# Minibinder variants against a bacterial adenylate cyclase

The target is a bacterial adenylate cyclase, or possibly one domain of it.

Target sequence: MGVEIERTFLVSDGVWQSQADEGLVCVQGYLVATPELTVRVRIMGVHGFLTIKGATEGIRRSEYEYPIPLEEAEELLHSCSIRVEKRRYRVEVEQHVWEVDVFTGANEGLVLAEVELSFEEEFFVRPNWLGDEVSDDARYSNARLAQEAFSSWAK

Starting binder sequence: DYGHLTDAQRAALVAILTERADELLAELGRLVYQSQTLGIDRDPEIREAGAELVRVAITIREVRNS

The two are predicted to dock like this:
Amino acid sequence: MGVEIERTFLVSDGVWQSQADEGLVCVQGYLVATPELTVRVRIMGVHGFLTIKGATEGIRRSEYEYPIPLEEAEELLHSCSIRVEKRRYRVEVEQHVWEVDVFTGANEGLVLAEVELSFEEEFFVRPNWLGDEVSDDARYSNARLAQEAFSSWAK
Amino acid sequence: DYGHLTDAQRAALVAILTERADELLAELGRLVYQSQTLGIDRDPEIREAGAELVRVAITIREVRNS
Repeated sequence: MGVEIERTFLVSDGVWQSQADEGLVCVQGYLVATPELTVRVRIMGVHGFLTIKGATEGIRRSEYEYPIPLEEAEELLHSCSIRVEKRRYRVEVEQHVWEVDVFTGANEGLVLAEVELSFEEEFFVRPNWLGDEVSDDARYSNARLAQEAFSSWAK
Repeated sequence: DYGHLTDAQRAALVAILTERADELLAELGRLVYQSQTLGIDRDPEIREAGAELVRVAITIREVRNS
């Protein structure tokens, strides 16, 4: 139960890795992925989650996330074709924790960094390893990457 | 345990479960709207409907694969 406000960036080099934790493997599958409603099952490490998101307004979105039994998450994801695989690292930069996702599988080669904010205009320090902001480019959303993988862009 | 079903029985069960999944999706949409737009606390209902949807989705897969 909450409001998700986040900004998303490409990553310009690997300097962030020296500041990162060990990362967790994340597998996500989508039951519904429309502009108005996202229903997603996720395994992160050894924990399963159900996430429901409402419509996006700018960079904010309502988010409802609940733990579910890992076995149920595994069973659902076993044959789910609308899915994303990545390793998520956490990097602390001043007062903010960045999530750096290194994608695998069909999205191999993509690295995205996200910062969650408490309000839309919140100041945050921009680490020097950031590239262009892609917050407004729907192709980089995990829901869209699950449906139209990075490997299929431009080629 | 759905291995004893005929193909026709399997298809009928999948259709019923799919209809239930559609009902749960419509309910989730209404609950999220009430929570997000109207400020009504629907977190318990969203959690319950979401969890049931996951179990229905798993059951559809199990019936199809039986």

All structures and binding effects described here are computed, not measured.

## D41K, I46E and L53S

Together, D41K, I46E and L53S make predicted binding much weaker than in the starting design. On the binder's second helix, Ile46 originally rests against target Ile52, Tyr64 and Tyr66, and Leu53 against target Leu31, while the binder's loop residue Asp41 has no stable partner. The variant cannot be placed reliably. Polar side chains probably suit these hydrophobic surfaces poorly, though no single swap can be blamed.

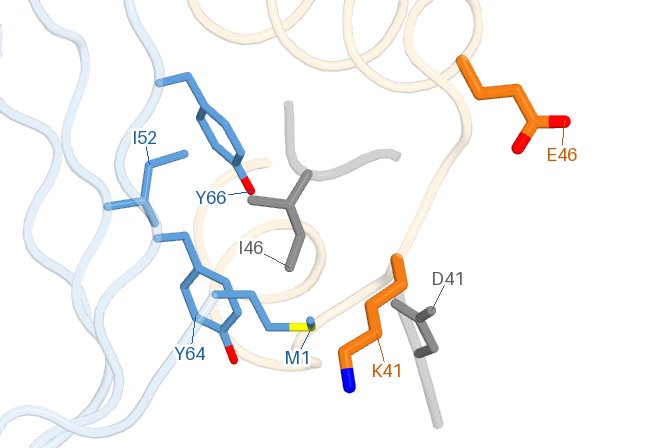
I46E and D41K overlaid on the earlier pose, with old side chains in gray, new ones in orange, and target Met1, Ile52, Tyr64 and Tyr66 in blue. Each close-up shows one of several predicted models, with close polar atoms joined by dashes; the discussion ignores those that don't recur across predictions.

## V54T

V54T is expected to reduce affinity. Binder Val54, on the second helix, grazes target Leu31, Val41, Leu50, Glu72 and Leu76. Threonine trades a methyl for a hydroxyl, and the binding geometry becomes uncertain. The starting interface may be too marginal to absorb added polarity at this mostly hydrophobic spot.

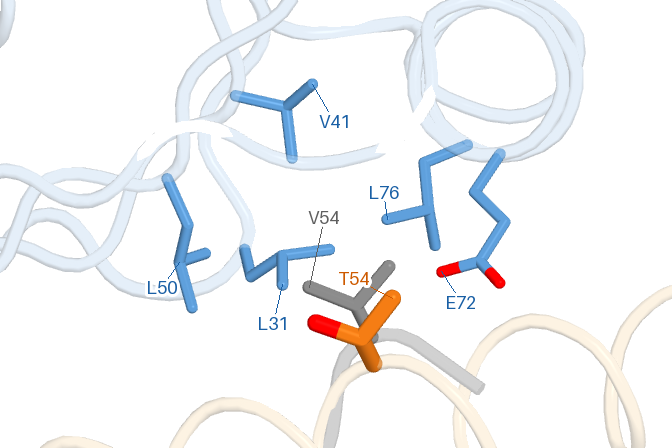
V54T among target Leu31, Val41, Leu50, Glu72 and Leu76.

## G50F, V54L and E62K

The variant with G50F, V54L and E62K is a poorer predicted binder. Binder Gly50 lies just within reach of target Leu50 and Ile52, and binder Glu62 sits near the like-charged target Glu75. Lysine should relieve that repulsion, but extra bulk at positions 50 and 54 may hold the helix away. Without a dependable pose, this remains conjecture.

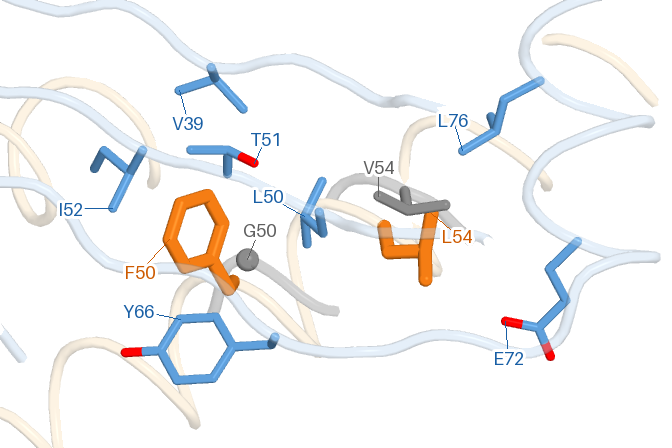
G50F and V54L near target Leu50, Ile52, Tyr66 and Leu76.

## R47N, R61Y and E62Q

Predicted binding is greatly reduced by R47N, R61Y and E62Q, all on the second helix. Beforehand, binder Arg47 leans on target Tyr66 and binder Arg61 skims target Ser79. The variant has no well-defined placement, so the cause is unclear. Any benefit from removing the negative charge near target Glu75 appears to be outweighed.

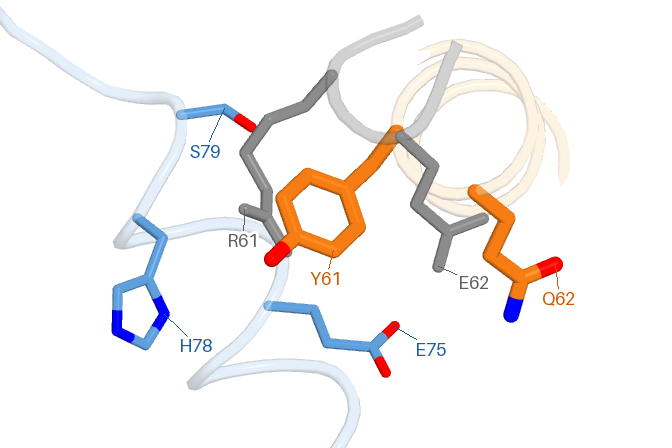
R61Y and E62Q beside target Glu75, His78 and Ser79.

## I58W

With I58W alone, the design is far less likely to bind, by the model. Binder Ile58 fits against Glu72, Glu75 and Leu76 on a target helix. Tryptophan yields no trustworthy arrangement, plausibly because its rigid rings are too large to fit between the helices. The starting design remains the best so far.

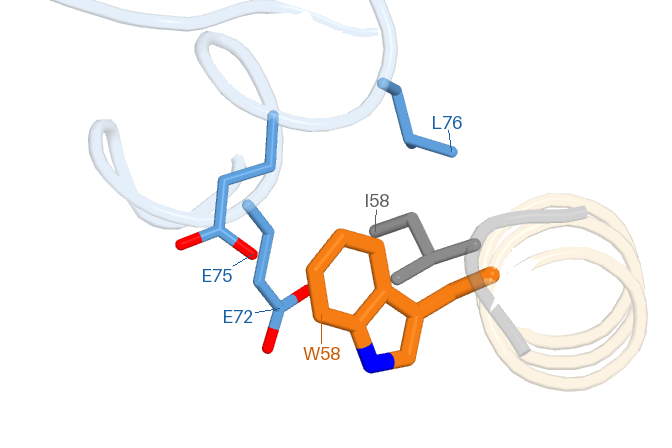
I58W facing target Glu72, Glu75 and Leu76.

## R61I

R61I is expected to enhance affinity. Where the arginine only brushes target Ser79, binder Ile61 packs against both Ser79 and Leu76. Binder Val54 also settles against target Glu72 and Leu76. A compact hydrophobic side chain seems to cover this leucine better than a long, charged one, seating the second helix more snugly. R61I is carried forward.

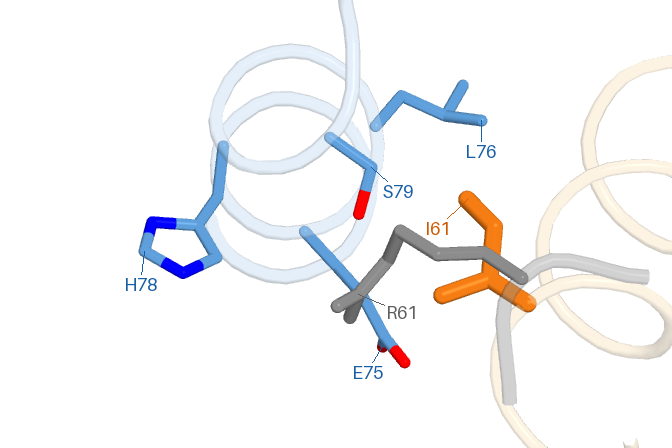
R61I with target Glu75, Leu76, His78 and Ser79.

## I46L, V54I and I58V

Adding I46L, V54I and I58V gives a much poorer predicted binder. In the best design so far, binder Ile46 meets target Tyr64 and Tyr66, Val54 meets target Leu50, Glu72 and Leu76, and Ile58 meets target Glu72, Glu75 and Leu76. All three swaps stay hydrophobic, yet no reliable pose survives, suggesting that size or branching matters at one or more of these sites.

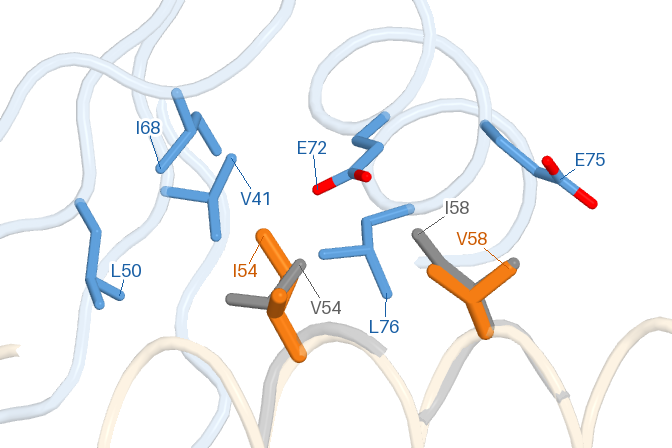
V54I and I58V overlaid on the earlier pose, near target Leu50, Glu72, Glu75 and Leu76.

## D43L, A57R and I58K

Predicted binding is far weaker with D43L, A57R and I58K. Before the swaps, binder Asp43 hydrogen-bonds through its backbone to target Tyr66, and binder Ala57 lightly touches target Leu76, which binder Ile58 also covers. The new complex is poorly defined. Positive charges might seem suited to target Glu72 and Glu75, but crowding them around Leu76 may cost more than they gain.

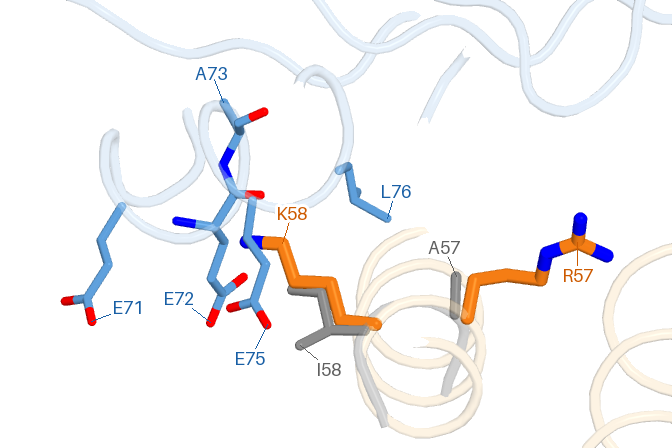
I58K and A57R overlaid on the earlier pose, near target Glu71, Glu72, Glu75 and Leu76.

## I58Q

I58Q is expected to reduce affinity sharply. The isoleucine's packing with target Glu72, Glu75 and Leu76 gives way to an uncertain placement. Despite its acidic neighbours, the site probably acts as a hydrophobic surface, formed by the leucine and the glutamates' carbon chains, that an amide matches badly.

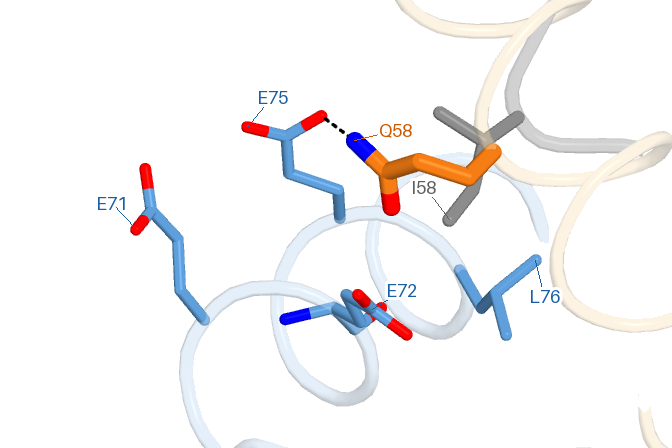
I58Q alongside target Glu71, Glu72, Glu75 and Leu76.

## L25K

L25K, on the first helix, makes predicted binding much stronger. Both leucine and lysine lie against target Val32. Elsewhere, binder Val32 gains contact with target Leu37, and binder Ile61 with target Glu75. Binder Ser35 and Val54 stop packing against target Tyr64 and Glu72, respectively, and binder Asp43 loses its backbone hydrogen bond to target Tyr66.

These exchanges do not explain so large a gain. Lysine may preserve the packing with its carbon chain while offering a charge that suits this acidic target. L25K joins R61I in the best design so far.

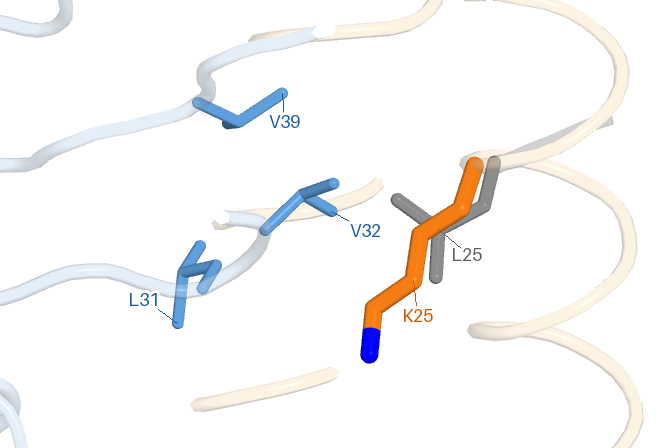
L25K near target Leu31, Val32 and Val39.

## K25Y

Predicted binding is reduced by K25Y. Tyrosine touches target Leu31 as well as Val32, but the binder's own Val32 loses target Leu37. The broader ring apparently cannot make up for lysine's charge or flexibility, so Lys25 stays.

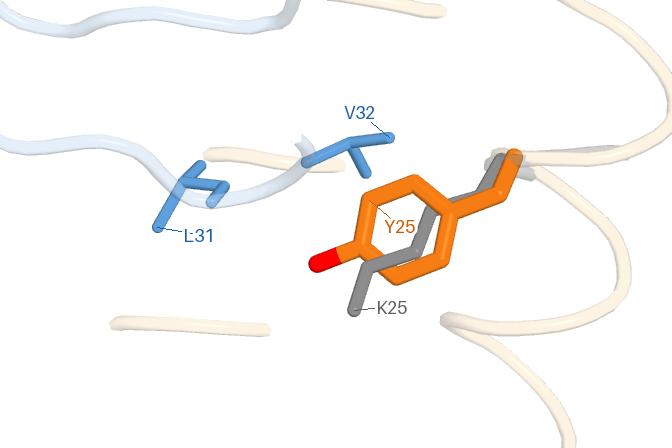
K25Y beside target Leu31 and Val32.

## S35A

S35A leaves predicted binding essentially unchanged. Binder Ser35, on the first helix, hydrogen-bonds to target Tyr64, which alanine only grazes. Binder Asp43 gains packing with target Tyr66, while binder Gln36 loses a hydrogen bond to target Ser62. The hydroxyl at position 35 looks dispensable, and the best design so far stays the same.

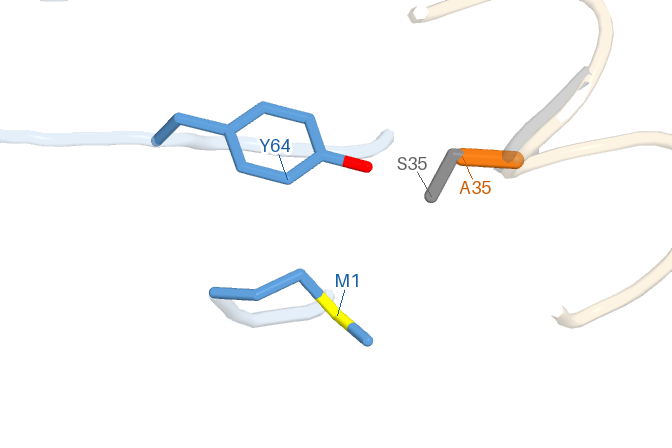
S35A with target Met1 and Tyr64.

## S35A, R47A and I58L

Combining S35A, R47A and I58L produces a better predicted binder. Binder Ala35 again gives up the hydrogen bond to target Tyr64, and Ala47 keeps the arginine's contact with target Tyr66. Binder Leu58 reaches target Glu72, Glu75 and Leu76, whereas isoleucine in this background misses Glu75. Binder Glu62 is no longer close to that glutamate's like charge, though binder Val54 loses its packing with target Leu76.

Since S35A alone is neutral, the gain probably involves leucine's shape, the smaller residue at 47, or both. All three swaps are kept.

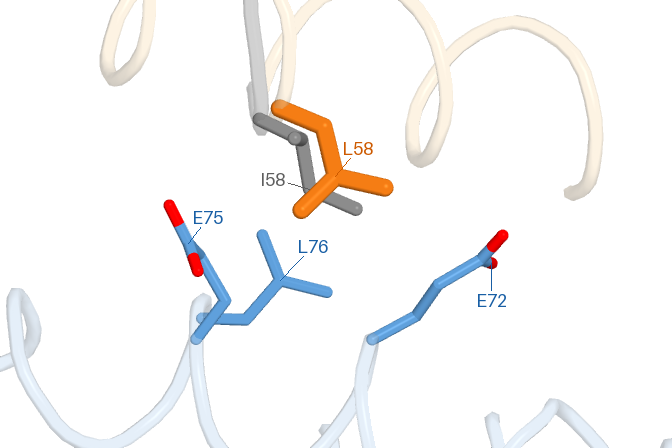
I58L facing target Glu72, Glu75 and Leu76.

## E19A

With E19A, the design is about as likely to bind, by the model. Neither residue at this first-helix position makes lasting contact with the target, which fits the lack of effect. Binder Glu19 is retained.

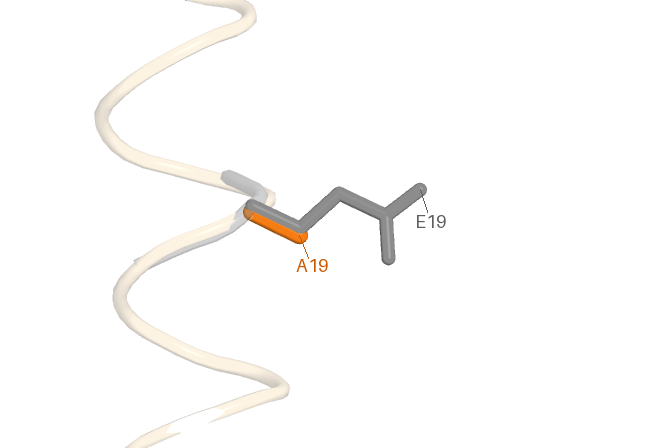
E19A, with no target residue close enough to draw.

## V54T in the updated design

This time, V54T leaves predicted binding about the same. Binder Val54 now packs only against target Leu50, while threonine sits loosely by target Leu50, Glu72 and Leu76. Binder Ile46 also loses target Tyr66. The intervening swaps may have made the interface less dependent on position 54 than it is in the starting design. Valine stays.

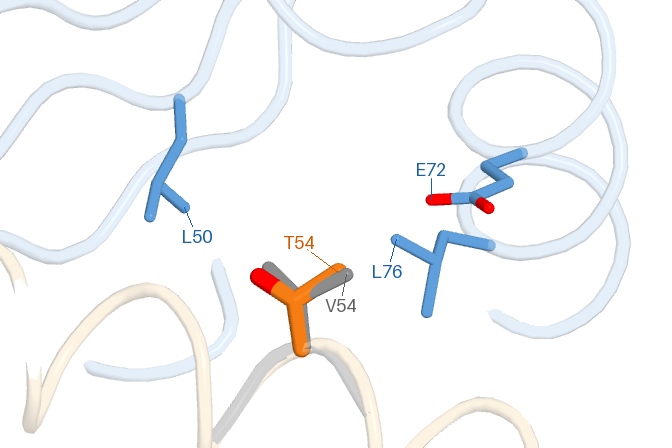
V54T near target Leu50, Glu72 and Leu76.

## Q36I, I46V and A47Y

Q36I, I46V and A47Y together are expected to reduce affinity greatly. Binder Gln36, on the first helix, lies against target Gly54 and Ser62 and hydrogen-bonds to the backbones of Ala55 and Ser62 and to the Ser62 side chain. Isoleucine keeps only the packing with Ser62.

Binder Val46 keeps target Tyr64 but trades Tyr66 for Ile52, binder Tyr47 touches both tyrosines, and the backbone of binder Ala51 gains a hydrogen bond to target Tyr66. Meanwhile, binder Leu28 and Val32 lose target Ile52 and Tyr64, respectively, and binder Asp43 loses its hydrogen bond to the target Met1 backbone. Losing the glutamine's network is a plausible cause, but it is not isolated. None of these swaps is kept.

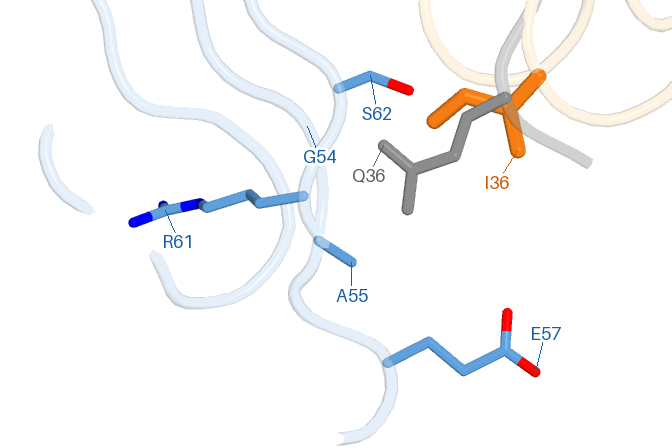
Q36I among target Gly54, Ala55, Glu57, Arg61 and Ser62.

## The design with L25K, S35A, R47A, I58L and R61I

The best design overall carries these five swaps. It is a far better predicted binder than the start, with a confidently modelled interface.

Final binder sequence: DYGHLTDAQRAALVAILTERADELKAELGRLVYQAQTLGIDRDPEIAEAGAELVRVALTIIEVRNS

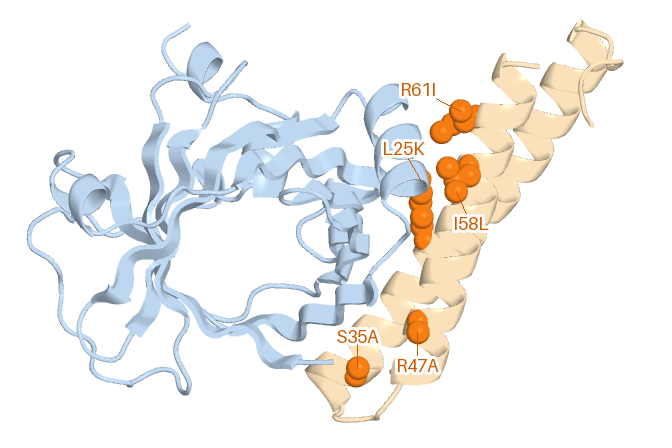
The whole final complex, with the target in pale blue, the binder in pale orange and side chains that differ from the start as orange spheres.

## What this target wants from a binder

Against the target helix bearing Glu72, Glu75, Leu76 and Ser79, the predictions favor medium-sized aliphatic side chains, namely binder Leu58 and Ile61. They disfavor tryptophan or glutamine at 58. Further along the second helix, binder Leu53 and Val54 cover target Leu31 and Leu50, Ile46 covers target Tyr64 and Tyr66, and alanine suffices at 47.

On the first helix, the predictions favor Lys25, which in the final model rests on target Val32 and hydrogen-bonds to the target Leu31 backbone. Binder Leu28 and Val32 supply hydrophobic contact with target Ile52, Leu37 and Tyr64. Polar anchoring comes from binder Gln36 at target Ala55 and Ser62, and binder Asp43 at target Met1.

On the less certain evidence of combined swaps, the predictions also favor leaving binder Gln36 and Ile46 alone, keeping positions 50 and 57 small, and avoiding a polar residue at 53 or a charge at 58.